The nanobody in this design covers a mostly helical face of a VapC toxin family PIN domain ribonuclease from Devosia. The face has a hydrophobic patch of leucines, alanines and a phenylalanine, bordered by aspartates, arginines and short stretches of loop. All structures and outcomes here are computed, so every statement about binding is a prediction from a modeled interface, not a measurement.

The target sequence is: MILADTSAWINHWRTPNLRFARMLANQQIVMHPFVVGELATGSLKERHKTLLGLRRMYTLRPVAHDDVLDLMEARGLFSRGVGYMDLHLLAAALANPPVRIMTDDRRFGLVVGEFGLLA

The starting nanobody is: EVQLVESGGGTVQPGGSLRLSCEVSGTISFIFRMGWDRQAPGKQRELVATILFSGRTNYADSVKGRFAISRDKDKNTVYLEMNNLKPEDTAVYYCDVVAFLVGSYGATHSWGQGTQVTVSS

Predicted complex (target, then binder):
């Protein structure tokens, strides 16, 4: 199972990716509520239909704020150019093995790769 | 390396109780997640309970209110107290951890060998 971050979804919509499309069709992509929220702040083609589709996906439960902070301190994830939202996705994947992360963000991709979770 | 040693399985009558233990050893710097899964014959493996570093817990709906997960930080041990056991709880129970090893940056996901729980009338 693969958690795709906001950047991966946006790139798929902008420049369709056969790998992403195949995984989506095979139900290998899992969702996170914060990814839905970030996508919803943008301009969505066929907004109502798109949001319904996203909200129907198998969705990981967010890791609590304090657990994300504990992870950040334990692994020195501050000052690495990754945001709080990115750390929520990392924590969700770690809490739900063997979920891996797909991202097109360079800095987040480096962190995910160091954790052995890059899709 | 990480080793997980499960114990506490056995056979009980419906309504009975068992306490599973899983001792985690190795050169561990940080355990982010400990948990229990189970697999009944002919069924898919399913999540039972998890506990994060902070002590925050999560349970499958089928066991909520009957099972309690806890941990001993000093011994790197996770427990599953199972109360009011039912025949449908019959399964092999596996403990697992998501941990970071000393000298390694990446996360390691490791499983125990499993312990059999049988609930029969």
């Amino acid at each position: 199972m693969i958690l795709a971050d906001t950047s991966a979804w946006i790139n798929h919509w902008r420049t369709p990716n056969l790998r992403f499309a195949r995984m989506l069709a095979n139900q290998q992509i899992v969702m996170h509520p914060f990814v839905v929220g970030e996508l919803a702040t943008g301009s969505l083609k066929e907004r109502h239909k798109t949001l319904l589709g996203l909200r129907r996906m198998y969705t990981l439960r967010p890791v609590a704020h304090d657990d994300v902070l504990d992870l950040m301190e334990a692994r020195g994830l501050f000052s690495r150019g990754v945001g709080y939202m990115d750390l929520h996705l990392l924590a969700a994947a770690l809490a739900n093995p063997p979920v891996r992360i797909m991202t097109d963000d360079r800095r987040f991709g480096l962190v995910v790769g160091e954790f052995g979770l890059l899709a | 390396e990480v080793q997980l040693v499960e114990s506490g399985g056995g056979t009980v009558q419906p309504g009975g109780s068992l306490r599973l233990s899983c001792e985690v050893s190795g050169t561990i710097s940080f355990i982010f997640r400990m948990g229990w899964d189970r697999q009944a014959p002919g069924k898919q493996r399913e999540l039972v309970a998890t506990i994060l570093f902070s002590g925050r817990t999560n349970y499958a709906d089928s066991v909520k209110g009957r099972f309690a997960i806890s941990r001993d930080k000093d011994k790197n041990t996770v427990y599953l107290e199972m109360n009011n056991l039912k025949p449908e709880d019959t399964a092999v129970y596996y403990c697992d951890v998501v941990a970071f090893l000393v000298g390694s940056y990446g996360a390691t996901h490791s499983w125990g060998q499993g312990t059999q729980v049988t609930v029969s009338s």

Residues are numbered sequentially along each chain, not by an antibody scheme. Each variant is compared with the parent, the best design up to that point.

The first variant is R56F, in CDR2, where the arginine rests on target A64 and forms a salt bridge with D67. The replacement is predicted to stabilize the complex and is carried forward. The phenylalanine keeps the A64 contact and gives up the salt bridge, while binder F32 and the backbone of binder F53 gain contacts with target D67. An uncharged ring may suit this spot better and let its neighbors settle around the aspartate.

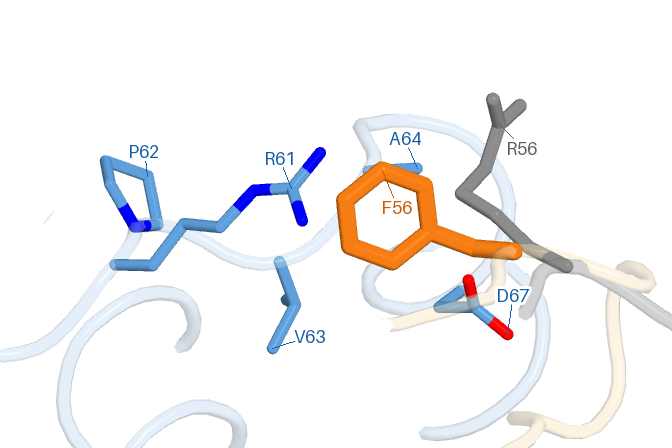
R56F beside target R61, A64 and D67, with the old side chain in gray, the new one in orange and target residues in blue. Here and below, any dashes link polar atoms that lie close in one sampled model; the discussion ignores those that don't recur across predictions.

Next door, T57W replaces a threonine that only grazes target R61. The model predicts strong destabilization. Tryptophan makes no more of R61 than threonine does, and packing is lost at binder F32, F56 and V98. Its bulk probably disturbs how the binder sits.

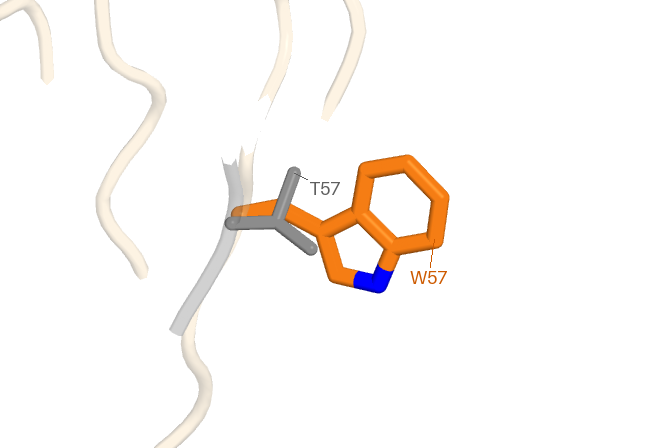
T57W, with no target residue near enough to be drawn.

In CDR3, F100D replaces a ring that lies against target L71, R75, L94 and F115. This is predicted to destabilize the complex severely. No reliable pose emerges, so there are no new contacts to read. Burying a carboxylate among mostly nonpolar side chains is likely costly, even with an arginine nearby.

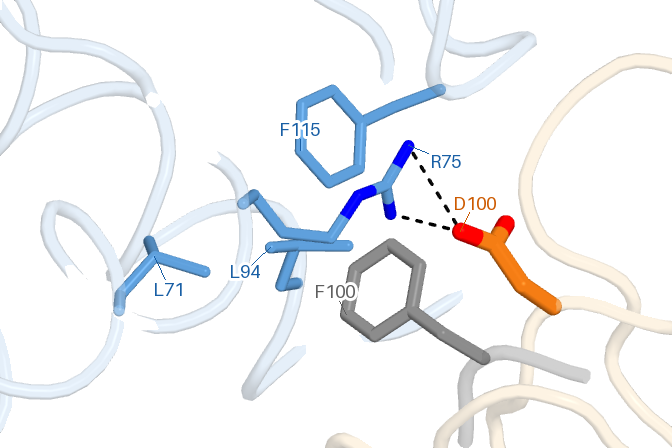
F100D with target L71, R75, L94 and F115.

F56I exchanges the ring on target A64 for a branched aliphatic side chain. The complex is predicted to be less stable. Isoleucine only brushes A64 and D67, and binder F32 loses its packing on D67. Hydrophobicity alone seems insufficient here, perhaps because a short, branched side chain cannot lie along the surface.

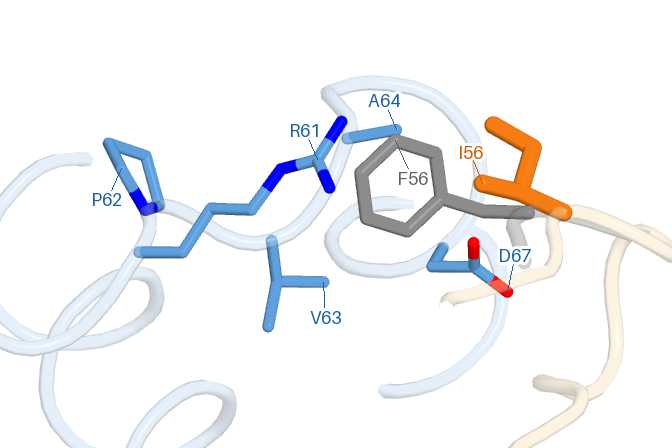
F56I near target R61, A64 and D67.

F56Y adds a hydroxyl to the same ring over target A64. Predicted stability is essentially unchanged, and the parent keeps F56. Tyrosine packs on A64 just as phenylalanine does, and its hydroxyl finds no partner.

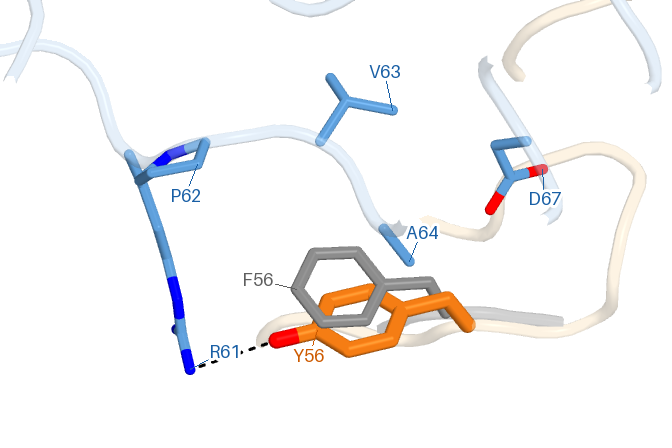
F56Y near target R61, A64 and D67.

A107L enlarges a CDR3 residue that lightly touches target L94 and F115. It is predicted to destabilize the complex. Leucine does pack on L94 and L117, so the contacts alone do not explain the result. The larger side chain may strain the loop.

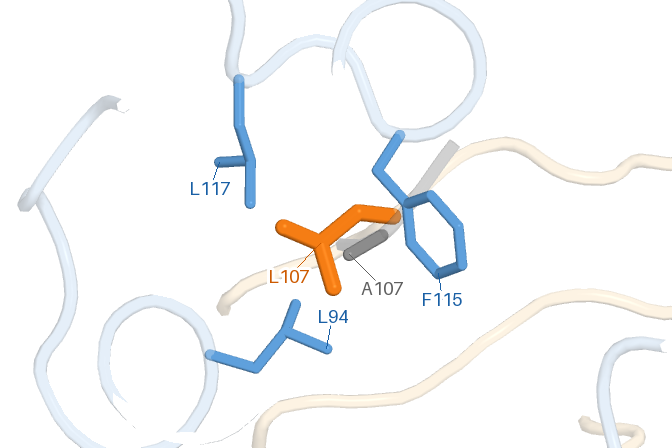
A107L with target L94, F115 and L117.

S104Y alters a CDR3 residue whose backbone hydrogen-bonds to target R75. The prediction shows no real change, and the serine stays. Tyrosine keeps that bond and adds nothing, as expected for a position that works through its main chain.

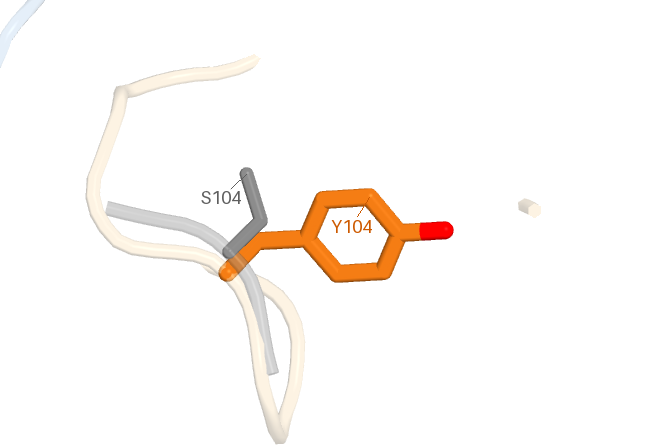
S104Y, with no target residue within drawing range.

In CDR1, F30W replaces a ring that sits on target D70, L71 and A74. Destabilization is the predicted result. Tryptophan covers the same residues, but binder F32 loses its packing on target D67 and L71, and binder V98 loses target L94. The wider ring appears to lift neighboring side chains off the surface.

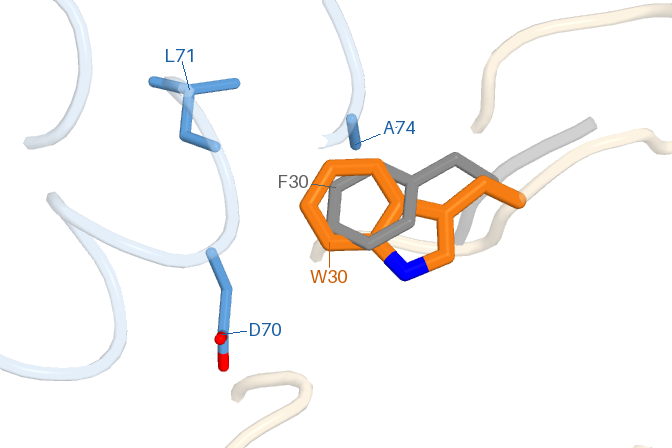
F30W against target D70, L71 and A74.

F100Q puts a neutral amide in place of the ring that meets target L71, R75, L94 and F115. The variant is predicted to destabilize the complex greatly, and the model settles on no trustworthy pose. Since glutamine is uncharged, the trouble with aspartate probably goes beyond charge to the loss of the ring's packing.

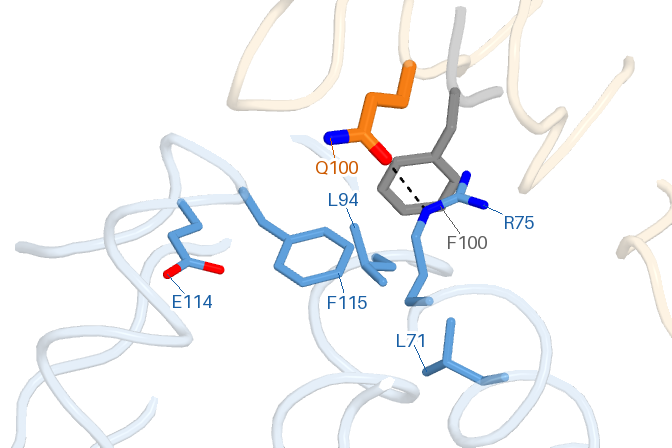
F100Q among target L71, R75, L94, E114 and F115.

Y105W changes a CDR3 residue that, in the current parent, hydrogen-bonds to target R75 through its backbone. The complex is predicted to be about as stable as before, so Y105 remains. Tryptophan keeps the bond, packs on target R75, L77, E114 and F115, and hydrogen-bonds to E114. Why these additions bring no predicted gain is unclear.

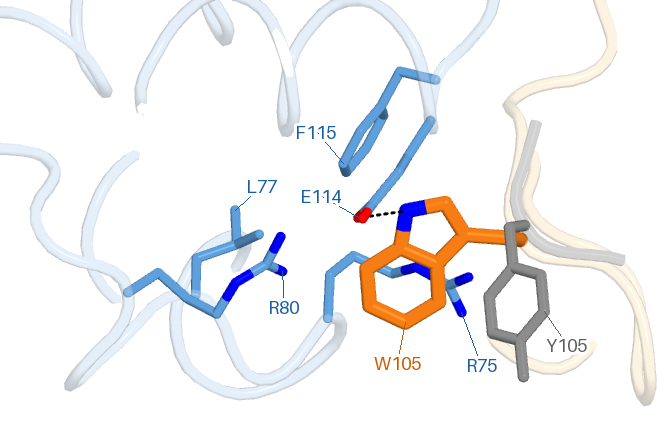
Y105W with target R75, L77, R80, E114 and F115.

G106A adds a methyl group to a CDR3 glycine in marginal contact with target E114 and F115. This is predicted to stabilize the complex, and the variant becomes the parent, now carrying R56F+G106A. The backbone of A106 hydrogen-bonds to that of target E114, and binder S54 gains packing on target D67, although binder Y105 loses its bond to target R75. Alanine is less flexible than glycine and may hold the loop in a shape suited to backbone pairing.

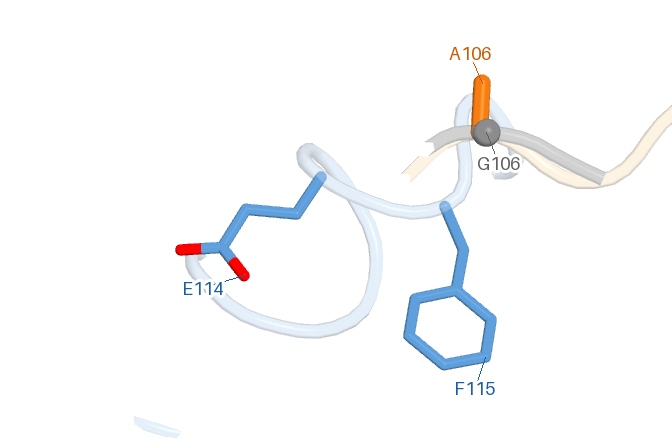
G106A beside target E114 and F115.

F56M replaces the ring, which in this parent packs on target R61 and A64. Predicted stability stays level, and F56 is retained. Methionine keeps those contacts and also reaches target V63. Aromaticity therefore seems optional: phenylalanine, tyrosine and methionine all offer an uncharged side chain with more reach than isoleucine.

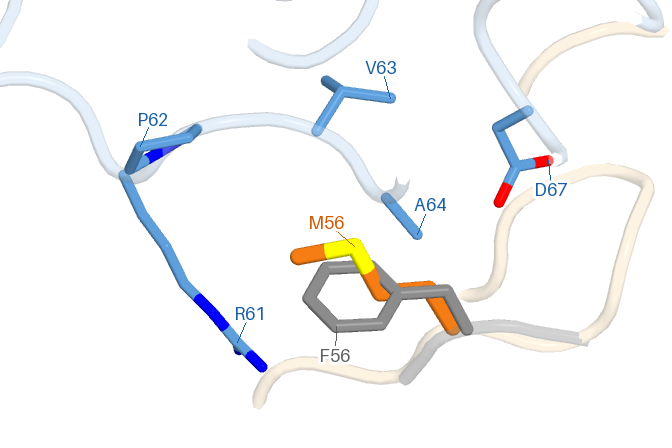
F56M along target R61, V63 and A64.

F100Q is now made in the parent that carries A106, where the ring still packs on target L71, R75, L94 and F115. The predicted effect is a large destabilization. This time there is a pose to inspect, in which glutamine hydrogen-bonds to R75 but makes none of the ring's packing. Binder F30 gains contact with target R75, and binder F32 shifts toward R75 and F115, leaving D67, A91 and A95. The neighboring rings seem to slide toward the vacancy at the expense of the original fit.

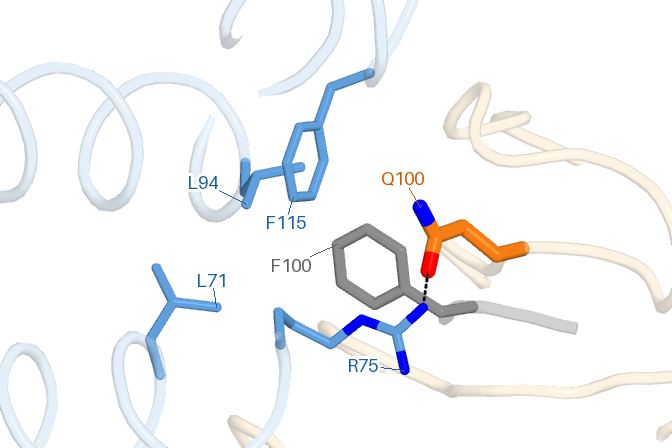
F100Q with target L71, R75, L94 and F115.

F32R replaces the CDR1 ring that spans target D67, L71, A91, L94 and A95. The model predicts a far less stable complex. The binder adopts a different pose, with the arginine forming salt bridges to target D67 and D70. Pairing with the acidic edge apparently cannot make up for leaving the hydrophobic patch.

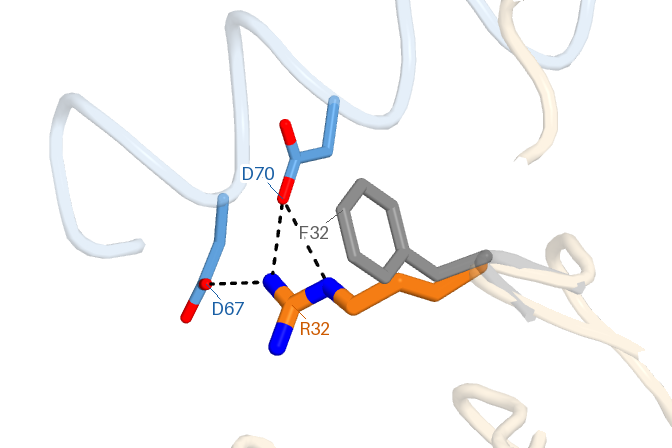
F32R with target D67 and D70, the old binder laid onto the new pose.

F100Y adds a hydroxyl to the ring set among target L71, R75, L94 and F115. It is predicted to destabilize the complex sharply, and no dependable pose is found. Taken with aspartate and glutamine, this suggests a snug site that needs nonpolar bulk and has no place for a polar tip.

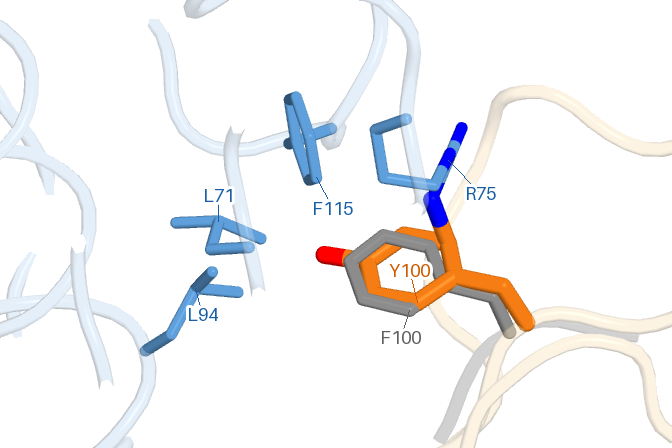
F100Y among target L71, R75, L94 and F115.

In CDR2, F53S shrinks a residue that packs on target D70 and hydrogen-bonds to D67 through its backbone. The replacement is predicted to stabilize the complex and joins the parent. Serine keeps both interactions and adds hydrogen bonds to D67 and D70, while binder F30 picks up packing on D70. A small hydrogen-bond donor likely suits these carboxylates better than a nonpolar ring does.

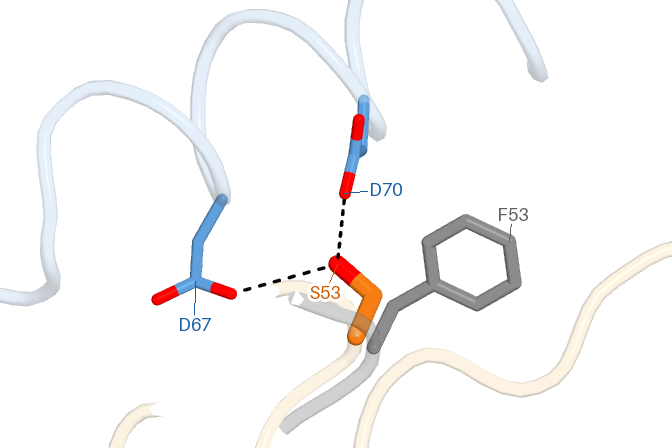
F53S beside target D67 and D70.

A107G removes the methyl from a residue whose backbone, in this parent, hydrogen-bonds to the backbone of target F115. The prediction is a destabilized complex, so the alanine stays. Glycine loses the bond and is left skimming F115. Since leucine also fares worse here, alanine may be enough to steady the loop without crowding it.

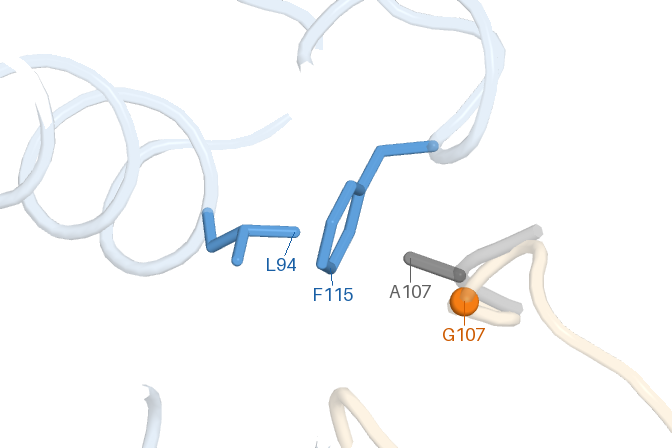
A107G near target L94 and F115.

The best design overall is F53S+R56F+G106A. Its modeled interface is confident, and it is predicted to form a much more stable complex than the starting nanobody.

Its sequence is: EVQLVESGGGTVQPGGSLRLSCEVSGTISFIFRMGWDRQAPGKQRELVATILSSGFTNYADSVKGRFAISRDKDKNTVYLEMNNLKPEDTAVYYCDVVAFLVGSYAATHSWGQGTQVTVSS

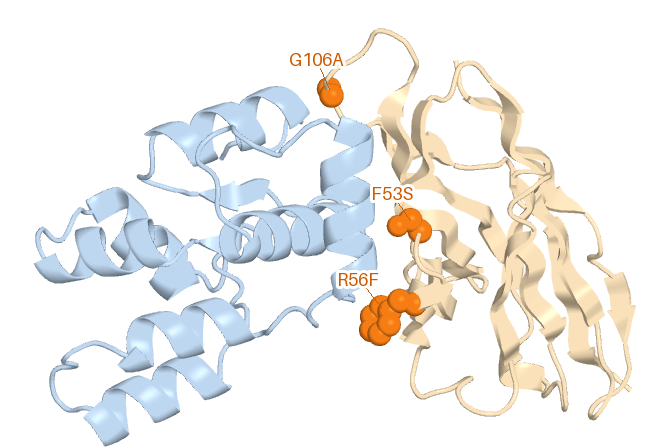
The final complex, with the target in pale blue, the binder in pale orange and the side chains that differ from the start as orange spheres.

The predictions favor a binder that covers the target's hydrophobic patch with closely fitting phenylalanines. Binder F100 meets target L71, R75, L94 and F115, binder F32 spans target L71, A91, L94 and A95, and binder F30 lies on target L71 and A74. Polar replacements at 100, even tyrosine, and arginine at 32 carry large predicted penalties, and tryptophan at 30 a more moderate one. Binder R33, V98 and H109 cover the region around target P97 but are untested.

At target D67 and D70, the predictions favor small hydrogen-bond donors, supplied by binder S53 and S54. Over target R61, V63 and A64, binder position 56 does best with phenylalanine, tyrosine or methionine, and less well with isoleucine or arginine. Near target E114 and F115, alanine is preferred at binder positions 106 and 107, probably because it supports backbone pairing, which in the final model links binder A107 to target F115. Larger aromatics at 104 and 105 bring no predicted benefit. The models argue against tryptophan at 57, leucine at 107, glycine at 106 or 107, and any trade of central hydrophobic packing for a salt bridge or hydrogen bond.